# Mutating an antibody Fv against a Fusobacterium META domain protein

An arginine on a strand of the target, a META domain-containing protein from Fusobacterium, meets the heavy chain's CDR-H3 in the starting complex. Aromatic residues and a methionine-rich loop lie nearby. All structures and mutation effects described here come from computation, and none was measured in an experiment.

Target sequence: MYKKIATFLAVGTLLVGCSSIGSGKNNIKNIEKQEFLLTNKYKDANITIAFEGDKVYGFSGVNRYFGGAKIDGDNIEVLNVASTMMAGPEDRMQAESGYIKLLNEADKIEVKNDSIILLTKDNEKLIFEKK

Starting Fv: VH: DVQLQESGPSLVKPSQTLSLTCSVTGDSITSDKWSWIRKFPGNRLEYMGYVDYEGYPDYNPSLKSRISITRDTSKNQYYLDLNSVTTEDTATYYCANDPFEYWGQGTLVTVSA VL: DIVLTQSPATLSVTPGNSVSLSCRASQSVNFFLHWYQQKSHESPRLLIKYASTLESGIPSRFSGSGSGTDFTLSINSVETEDFGMYFCQQLISAPFTFGGGTKLEIK

The two are predicted to dock like this:
Amino acid sequence: MYKKIATFLAVGTLLVGCSSIGSGKNNIKNIEKQEFLLTNKYKDANITIAFEGDKVYGFSGVNRYFGGAKIDGDNIEVLNVASTMMAGPEDRMQAESGYIKLLNEADKIEVKNDSIILLTKDNEKLIFEKK
Amino acid sequence: DVQLQESGPSLVKPSQTLSLTCSVTGDSITSDKWSWIRKFPGNRLEYMGYVDYEGYPDYNPSLKSRISITRDTSKNQYYLDLNSVTTEDTATYYCANDPFEYWGQGTLVTVSA
Amino acid sequence: DIVLTQSPATLSVTPGNSVSLSCRASQSVNFFLHWYQQKSHESPRLLIKYASTLESGIPSRFSGSGSGTDFTLSINSVETEDFGMYFCQQLISAPFTFGGGTKLEIK
Repeated sequence: MYKKIATFLAVGTLLVGCSSIGSGKNNIKNIEKQEFLLTNKYKDANITIAFEGDKVYGFSGVNRYFGGAKIDGDNIEVLNVASTMMAGPEDRMQAESGYIKLLNEADKIEVKNDSIILLTKDNEKLIFEKK
Repeated sequence: DVQLQESGPSLVKPSQTLSLTCSVTGDSITSDKWSWIRKFPGNRLEYMGYVDYEGYPDYNPSLKSRISITRDTSKNQYYLDLNSVTTEDTATYYCANDPFEYWGQGTLVTVSA
Repeated sequence: DIVLTQSPATLSVTPGNSVSLSCRASQSVNFFLHWYQQKSHESPRLLIKYASTLESGIPSRFSGSGSGTDFTLSINSVETEDFGMYFCQQLISAPFTFGGGTKLEIK
């Protein structure tokens, strides 16, 4: 019984969120220039995010977007997002509008090797996974 | 790695249809937009159009009446058909993704009688 | 269509010197302007995306600046492998037009 619990702890799922090893520090360098796919919302719209220095960019469903990102610890502020001027199917335009709204409301960021989680001020989550 | 490779004839006669294939490996063609670009002998690049992740095309208005871009998701390929070609369509033809990060090697197509 | 005008058409430079290449758009493209290098018998190679963001694997001697209608590609301390054609492209709206190019050649 207890050895199975110890093996379960070695999987590391509980340690990722509250480890005494000092995990949970956001390391933007590990995700620089890599595209991550949004998986928990608007999944049919192929929405992506990438970070590079103080910049954020990607595909928002119809258009490409580009903006500023200030990241300090687990805090993020997205600034001055601009988009290309393309039209697309209505369901993708709606997904894009919804995504850009949430992106602009981002407040907290958690960076892992294979995922990025943004949390808005209203506690909406955007979960991105490595492509 | 995403890789793109153009294939098709190197010589087409005037008034015929130019048909090219782009084969994509390393990614699904349903996950991106896929474009055709050509380079004329004077080093001028021209965006021709794309097919999107749902199969809908967008065309340069300058080619609108002559161009068709389609895809076959089962083969992971997309295609260019350019109708009623003239010698002015002689160019190197490239396929590329959006936002033009990955390019094929290009294929020279000569339009000549 | 958005017209991109590149200047100069040809630029002769001795390796080790620095150069700047200009791209001017007929209307605002915001930051949605990319720069490409194309050497003889090669496909275009993306250098700079979104006006100023250096593409992965591109040497840091390349840089881009500008927004709106006026853009500059700078090459600090040109190396012999940098000679070839340079193109700008706007991506704000279709058709995604290219500039006429600048040929960078050895002096």

HC and LC denote the binder's heavy and light chains, and numbering is sequential along each chain shown. Each step mutates the parent, the best design so far, and is compared with it.

## 1. HC K33R

The predicted effect of HC K33R on binding is positive. In CDR-H1, Lys33 hydrogen-bonds to the backbone of target Val62, whereas the arginine only grazes Val62 and target Met86. Both side chains are long and positively charged, and these contacts do not explain the gain. The mutant becomes the parent.

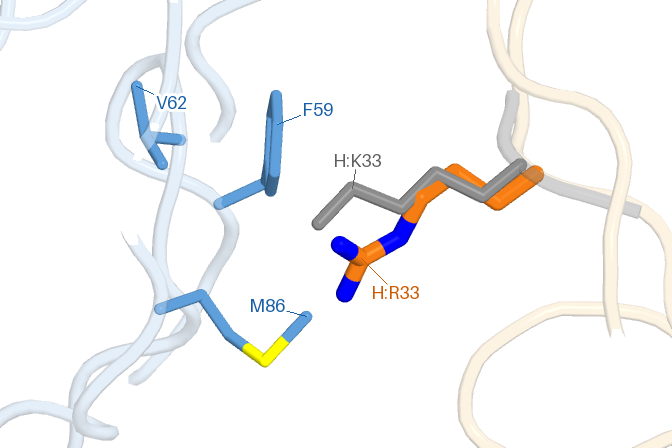
HC K33R near target Phe59, Val62 and Met86, with the old side chain in gray, the new one in orange and target residues in blue. Only one of the repeated predictions is pictured each time, with dashes for its possible hydrogen bonds; some don't hold up in repeat predictions, and the text doesn't count them.

## 2. LC E55D

For LC E55D, the model gives essentially unaltered binding. This CDR-L2 position makes no lasting contact with the target as either glutamate or aspartate, so shortening the side chain while keeping its charge probably matters little. The parent keeps Glu55.

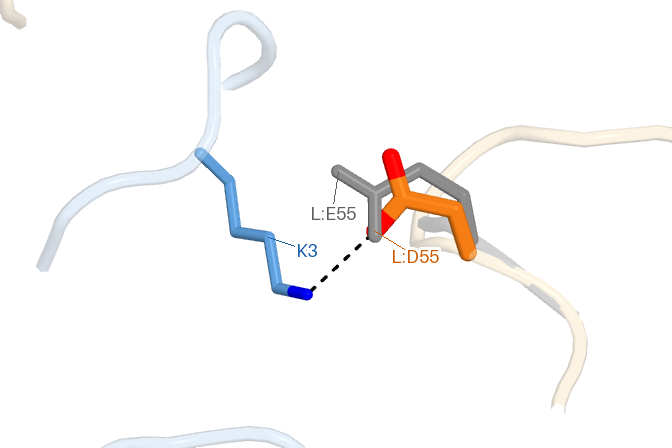
LC E55D and target Lys3, with the old binder superposed on the new pose.

## 3. HC D98M

HC D98M is predicted to render the binder far less potent at binding the target. Asp98 in CDR-H3 forms a salt bridge with target Arg64, but the uncharged methionine finds no steady partner. The light chain suffers too: LC Phe32 loses target Tyr65, and LC Lys49 and Tyr50 lose target Tyr57. The salt bridge may therefore help position the whole Fv. Asp98 stays.

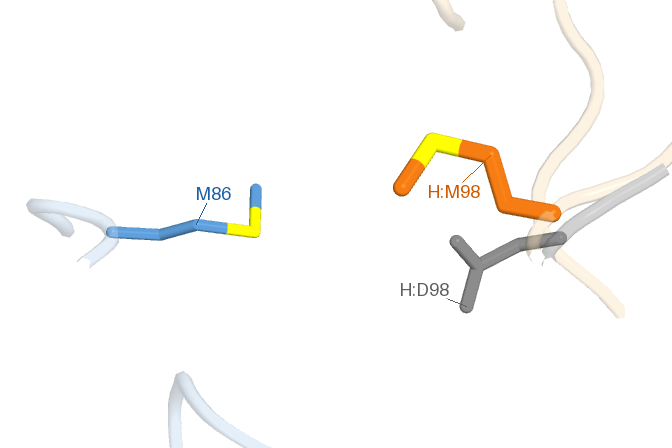
HC D98M and target Met86, with the old binder superposed on the new pose.

## 4. LC T53Y

Computed binding after LC T53Y is on par with that of the parent. Thr53 in CDR-L2 rests against target Glu52. The larger tyrosine instead lies against target Lys55 and Phe66 and hydrogen-bonds to Lys55.

Elsewhere, HC Ser31, LC Phe31 and LC Ser56 pick up contacts with target Lys131, Ala82 and Lys33, respectively. However, LC Phe32 leaves target Tyr65, and LC Lys49 and Tyr50 leave target Tyr57. The gains and losses plausibly cancel, and the mutation is not kept.

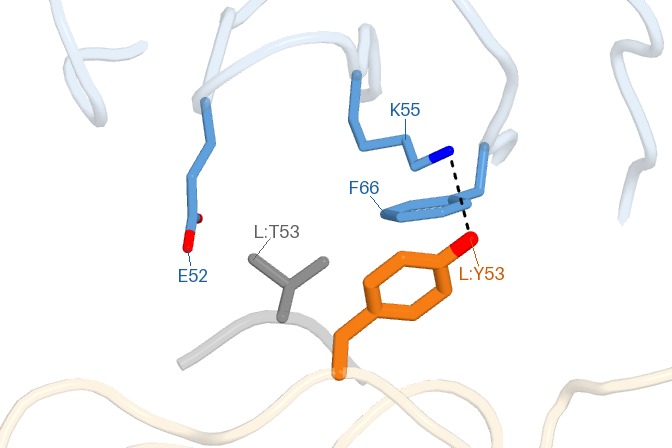
LC T53Y beside target Glu52, Lys55 and Phe66.

## 5. LC N30W

Between LC N30W and the parent, the predicted binding advantage goes to the parent. Asn30 in CDR-L1 only brushes target Ala82, and tryptophan packs against it. HC Arg33 also settles against target Met86, but LC Ala94 loses that methionine, and LC Lys49 and Tyr50 lose target Tyr57. The bulky ring may gain its local contact by shifting the rest of the light chain. Asn30 remains.

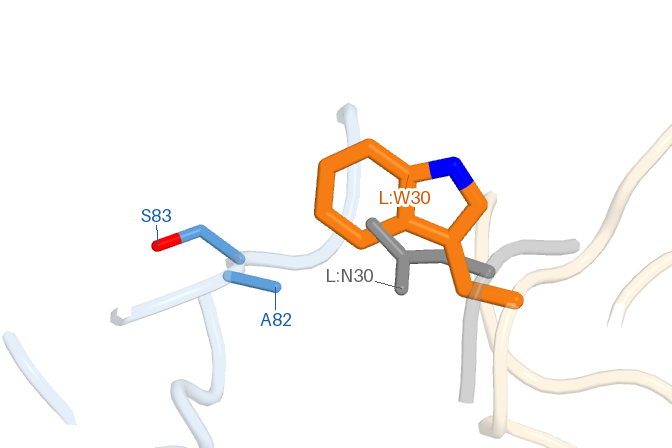
LC N30W beside target Ala82 and Ser83.

## 6. HC Y53F

HC Y53F has a positive effect on predicted binding. In the parent, this CDR-H2 tyrosine lies against target Asn46 and Phe59. Phenylalanine keeps that packing and extends it to target Ala45 and Arg92.

The tyrosine's hydrogen bonds to target Gly61 and Arg92, seen in the starting design, are already absent in the parent. A hydroxyl without a partner is costly to bury, so removing it probably lets the ring sit more snugly. Phe53 is carried forward.

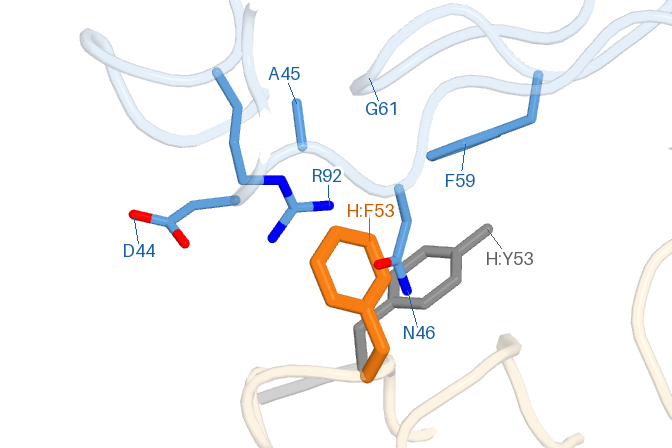
HC Y53F among target Asp44, Ala45, Asn46, Phe59, Gly61 and Arg92.

## 7. HC D98R

With HC D98R, the model indicates severely impaired binding. Asp98 holds target Arg64 through a salt bridge and a backbone hydrogen bond. The arginine mutant cannot be placed reliably on the target, so its contacts are unknown. Repulsion between like charges is plausible, but neutral methionine also fares badly here, which points to loss of the acid as the shared cause. The parent is unchanged.

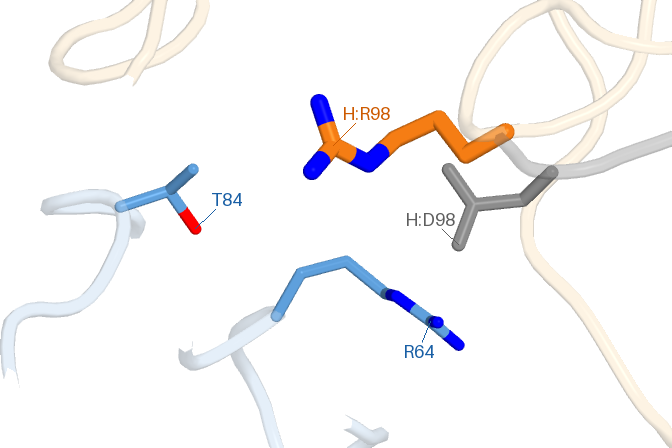
HC D98R with target Arg64 and Thr84.

## 8. HC E54Q

HC E54Q leaves the binder neither more nor less potent in predicted binding. Glu54 in CDR-H2 forms a salt bridge with target Arg92. Glutamine lacks the charge, but it packs against Arg92 and hydrogen-bonds both to it and to the backbone of target Asp44. The HC Ser31 backbone also gains a hydrogen bond to target Asn46. These neutral interactions seem to make up for the ion pair. Glu54 is retained.

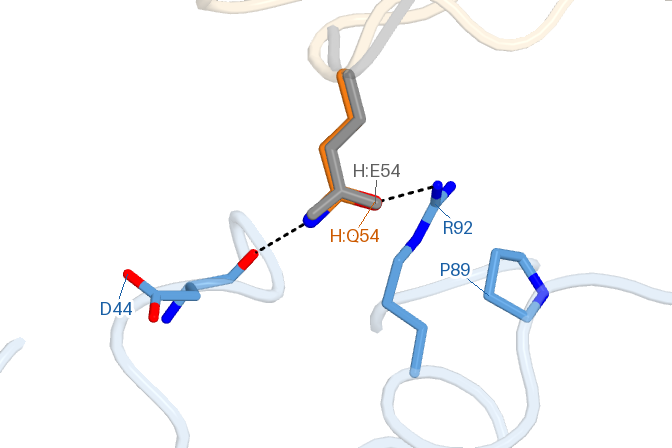
HC E54Q near target Asp44, Pro89 and Arg92.

## 9. HC R33Q

After HC R33Q, binding is expected to be about level with the parent's. In the current parent, Arg33 hydrogen-bonds to the backbone of target Val62, while the shorter, neutral glutamine just skims target Phe59. Neither the charge nor this bond appears essential, and the contacts still leave the advantage of arginine over lysine unexplained. Arg33 stays.

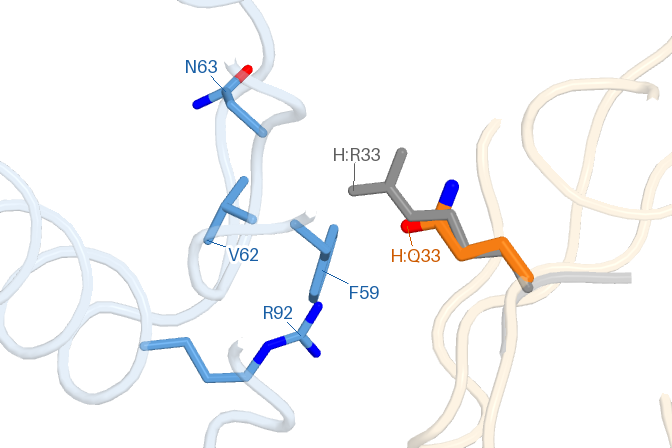
HC R33Q near target Phe59, Val62, Asn63 and Arg92.

## 10. LC S93K

LC S93K against the parent is a tie in modelled binding. Ser93 in CDR-L3 makes only glancing contact with target Met85 and Met86, whereas lysine lies against Met85. Its hydrocarbon stem suits a methionine, but its charge finds no partner, which may be why little is gained. The mutation is set aside.

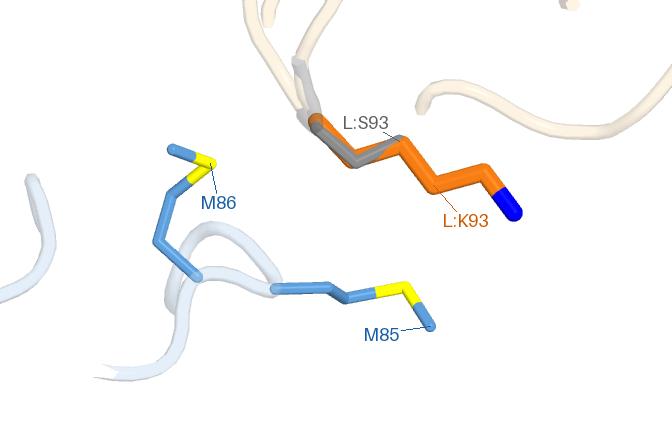
LC S93K beside target Met85 and Met86.

## 11. LC F32P

The computed effect of LC F32P on binding is strongly negative. Phe32 in CDR-L1 covers target Tyr65, Phe66, Ala82, Ser83 and Thr84, bridging a strand and a loop. Proline, which is smaller and restricts the backbone, touches only Phe66.

LC Ile92 loses its packing on target Thr84 and its backbone hydrogen bond to Met85, and LC Lys49 loses its salt bridge with target Glu52. New contacts, from HC Asp58 to target Met86 and from LC Tyr50 and Ser52 to target Lys55, do not compensate. The aromatic ring appears to support this side of the interface, and Phe32 is kept.

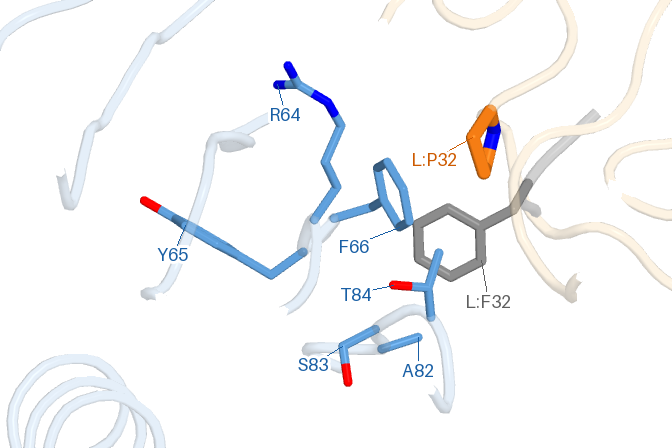
LC F32P with target Arg64, Tyr65, Phe66, Ala82, Ser83 and Thr84.

## 12. LC S56T

The model shows no real change in binding for LC S56T. Serine and threonine at this CDR-L2 position both sit at the fringe of target Lys33, so the added methyl group has little to engage. LC Ile92 loses its contact with target Thr84 at no evident cost. The parent keeps Ser56.

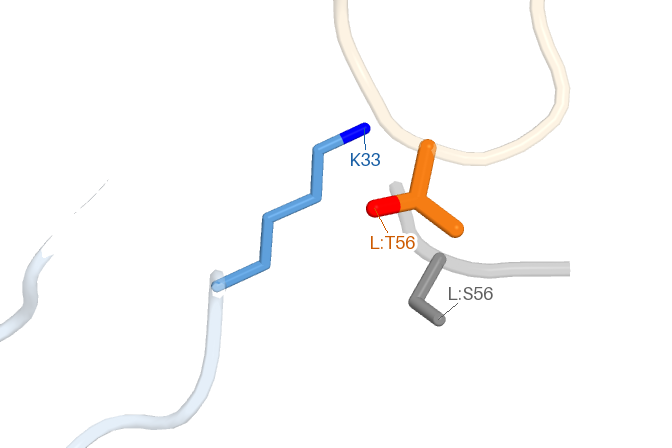
LC S56T near target Lys33.

## 13. LC T53L

LC T53L makes the binder more potent in predicted binding. Threonine packs only against target Glu52, while leucine keeps that contact and reaches target Lys55, Tyr57 and Phe66. The neighboring LC Leu54 backbone gains a hydrogen bond to target Lys33, although LC Ile92 slips off target Thr84.

Leucine suits a surface made of aromatic rings and the hydrocarbon stems of charged residues. Unlike tyrosine in step 4, it appears to fit without pulling its neighbors away from Tyr57. This mutant is the new parent.

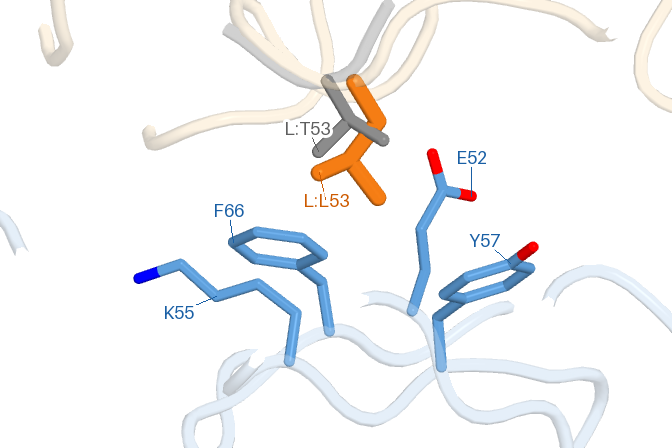
LC T53L against target Glu52, Lys55, Tyr57 and Phe66.

## 14. HC D58S

Predicted binding after HC D58S roughly matches that of the parent. Asp58 in CDR-H2 is only just within reach of target Met86, and serine makes no stable contact. Around target Arg64, the HC Asp98 backbone gains a hydrogen bond, LC Tyr50 loses one, and the like-charged HC Arg33 comes close. These shifts seem to balance, and Asp58 remains.

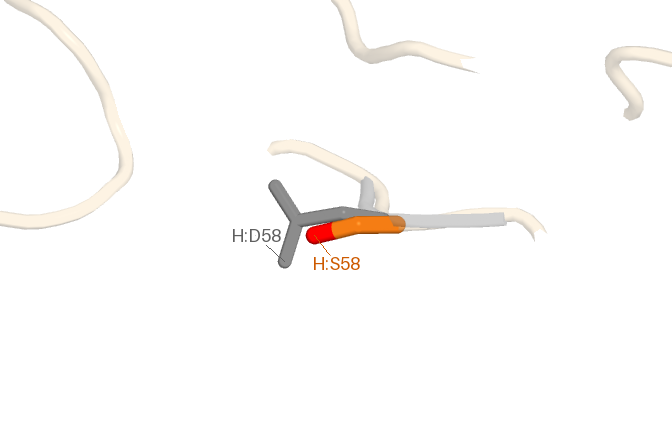
HC D58S, with the old binder superposed on the new pose and no target residue close enough to draw.

## 15. LC F32Y

Comparing LC F32Y with the parent, computed binding favors the parent. Tyrosine retains all the packing of Phe32, also touches target Arg64, and hydrogen-bonds to the backbone of target Arg64, Phe66 and Ala82. These richer contacts do not account for the decline. Perhaps the hydroxyl crowds a tight site, or its bonds fail to repay the cost of shedding water. Phe32 stays.

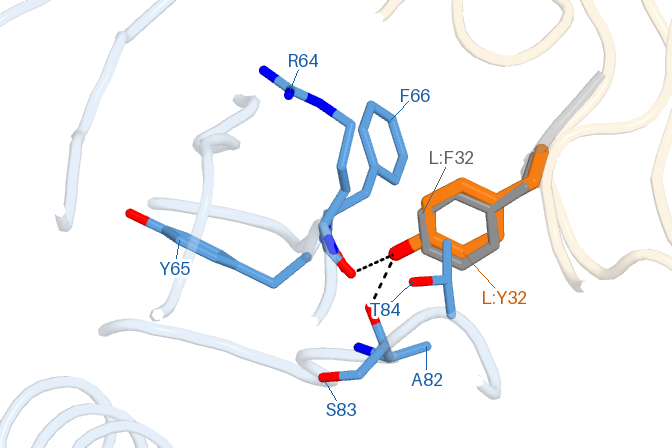
LC F32Y among target Arg64, Tyr65, Phe66, Ala82, Ser83 and Thr84.

## 16. LC L54G

The modelled effect of LC L54G on binding is neutral. This CDR-L2 residue hydrogen-bonds to target Lys33 through its backbone, which glycine can do just as leucine does. LC Lys49 loses its salt bridge with target Glu52 without a clear penalty. The parent keeps Leu54.

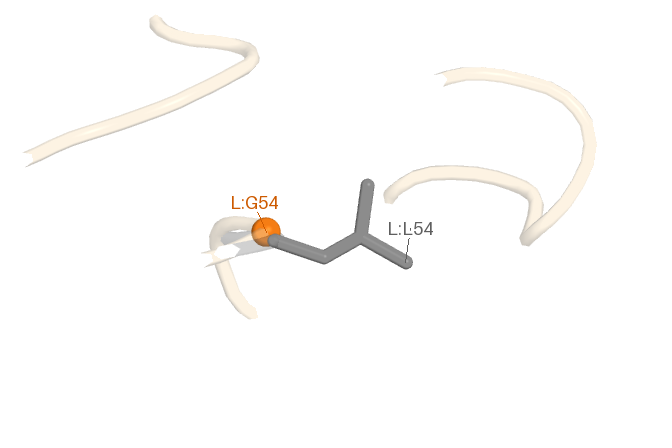
LC L54G, with no target residue close enough to draw.

## What the predictions favor

The best design is the parent from step 13, carrying HC K33R + HC Y53F + LC T53L. It is predicted to bind far better than the starting Fv, and its interface is modelled with confidence.

Final Fv: VH: DVQLQESGPSLVKPSQTLSLTCSVTGDSITSDRWSWIRKFPGNRLEYMGYVDFEGYPDYNPSLKSRISITRDTSKNQYYLDLNSVTTEDTATYYCANDPFEYWGQGTLVTVSA VL: DIVLTQSPATLSVTPGNSVSLSCRASQSVNFFLHWYQQKSHESPRLLIKYASLLESGIPSRFSGSGSGTDFTLSINSVETEDFGMYFCQQLISAPFTFGGGTKLEIK

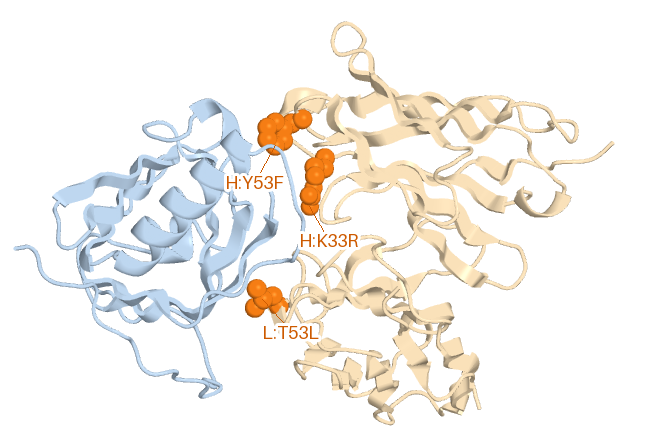
The whole final complex, with the target in pale blue, the binder in pale orange and side chains that differ from the start as orange spheres.

The predictions depend most on an acid at HC 98, facing target Arg64, and on phenylalanine at LC 32, between the target's Tyr65–Phe66 strand and Ala82–Thr84 loop. They also favor nonpolar side chains of the right size: phenylalanine at HC 53 against target Phe59 and Arg92, and leucine at LC 53 against target Tyr57 and Phe66.

At HC 33, arginine is preferred to lysine, though glutamine does about as well. HC 54 accepts an acid or an amide opposite target Arg92. HC 58 and LC 54, 55, 56 and 93 tolerate the mutations tried without benefiting from them. HC Tyr50, LC Ala94 and LC Phe96 surround target Met86 in the model, but their importance is untested.

The changes to avoid are removing the acid at HC 98, placing proline or tyrosine at LC 32, and putting a bulky tryptophan at LC 30. On this surface, the predictions favor close nonpolar packing that leaves neighboring contacts in place, and extra hydrogen bonds alone do not ensure a gain.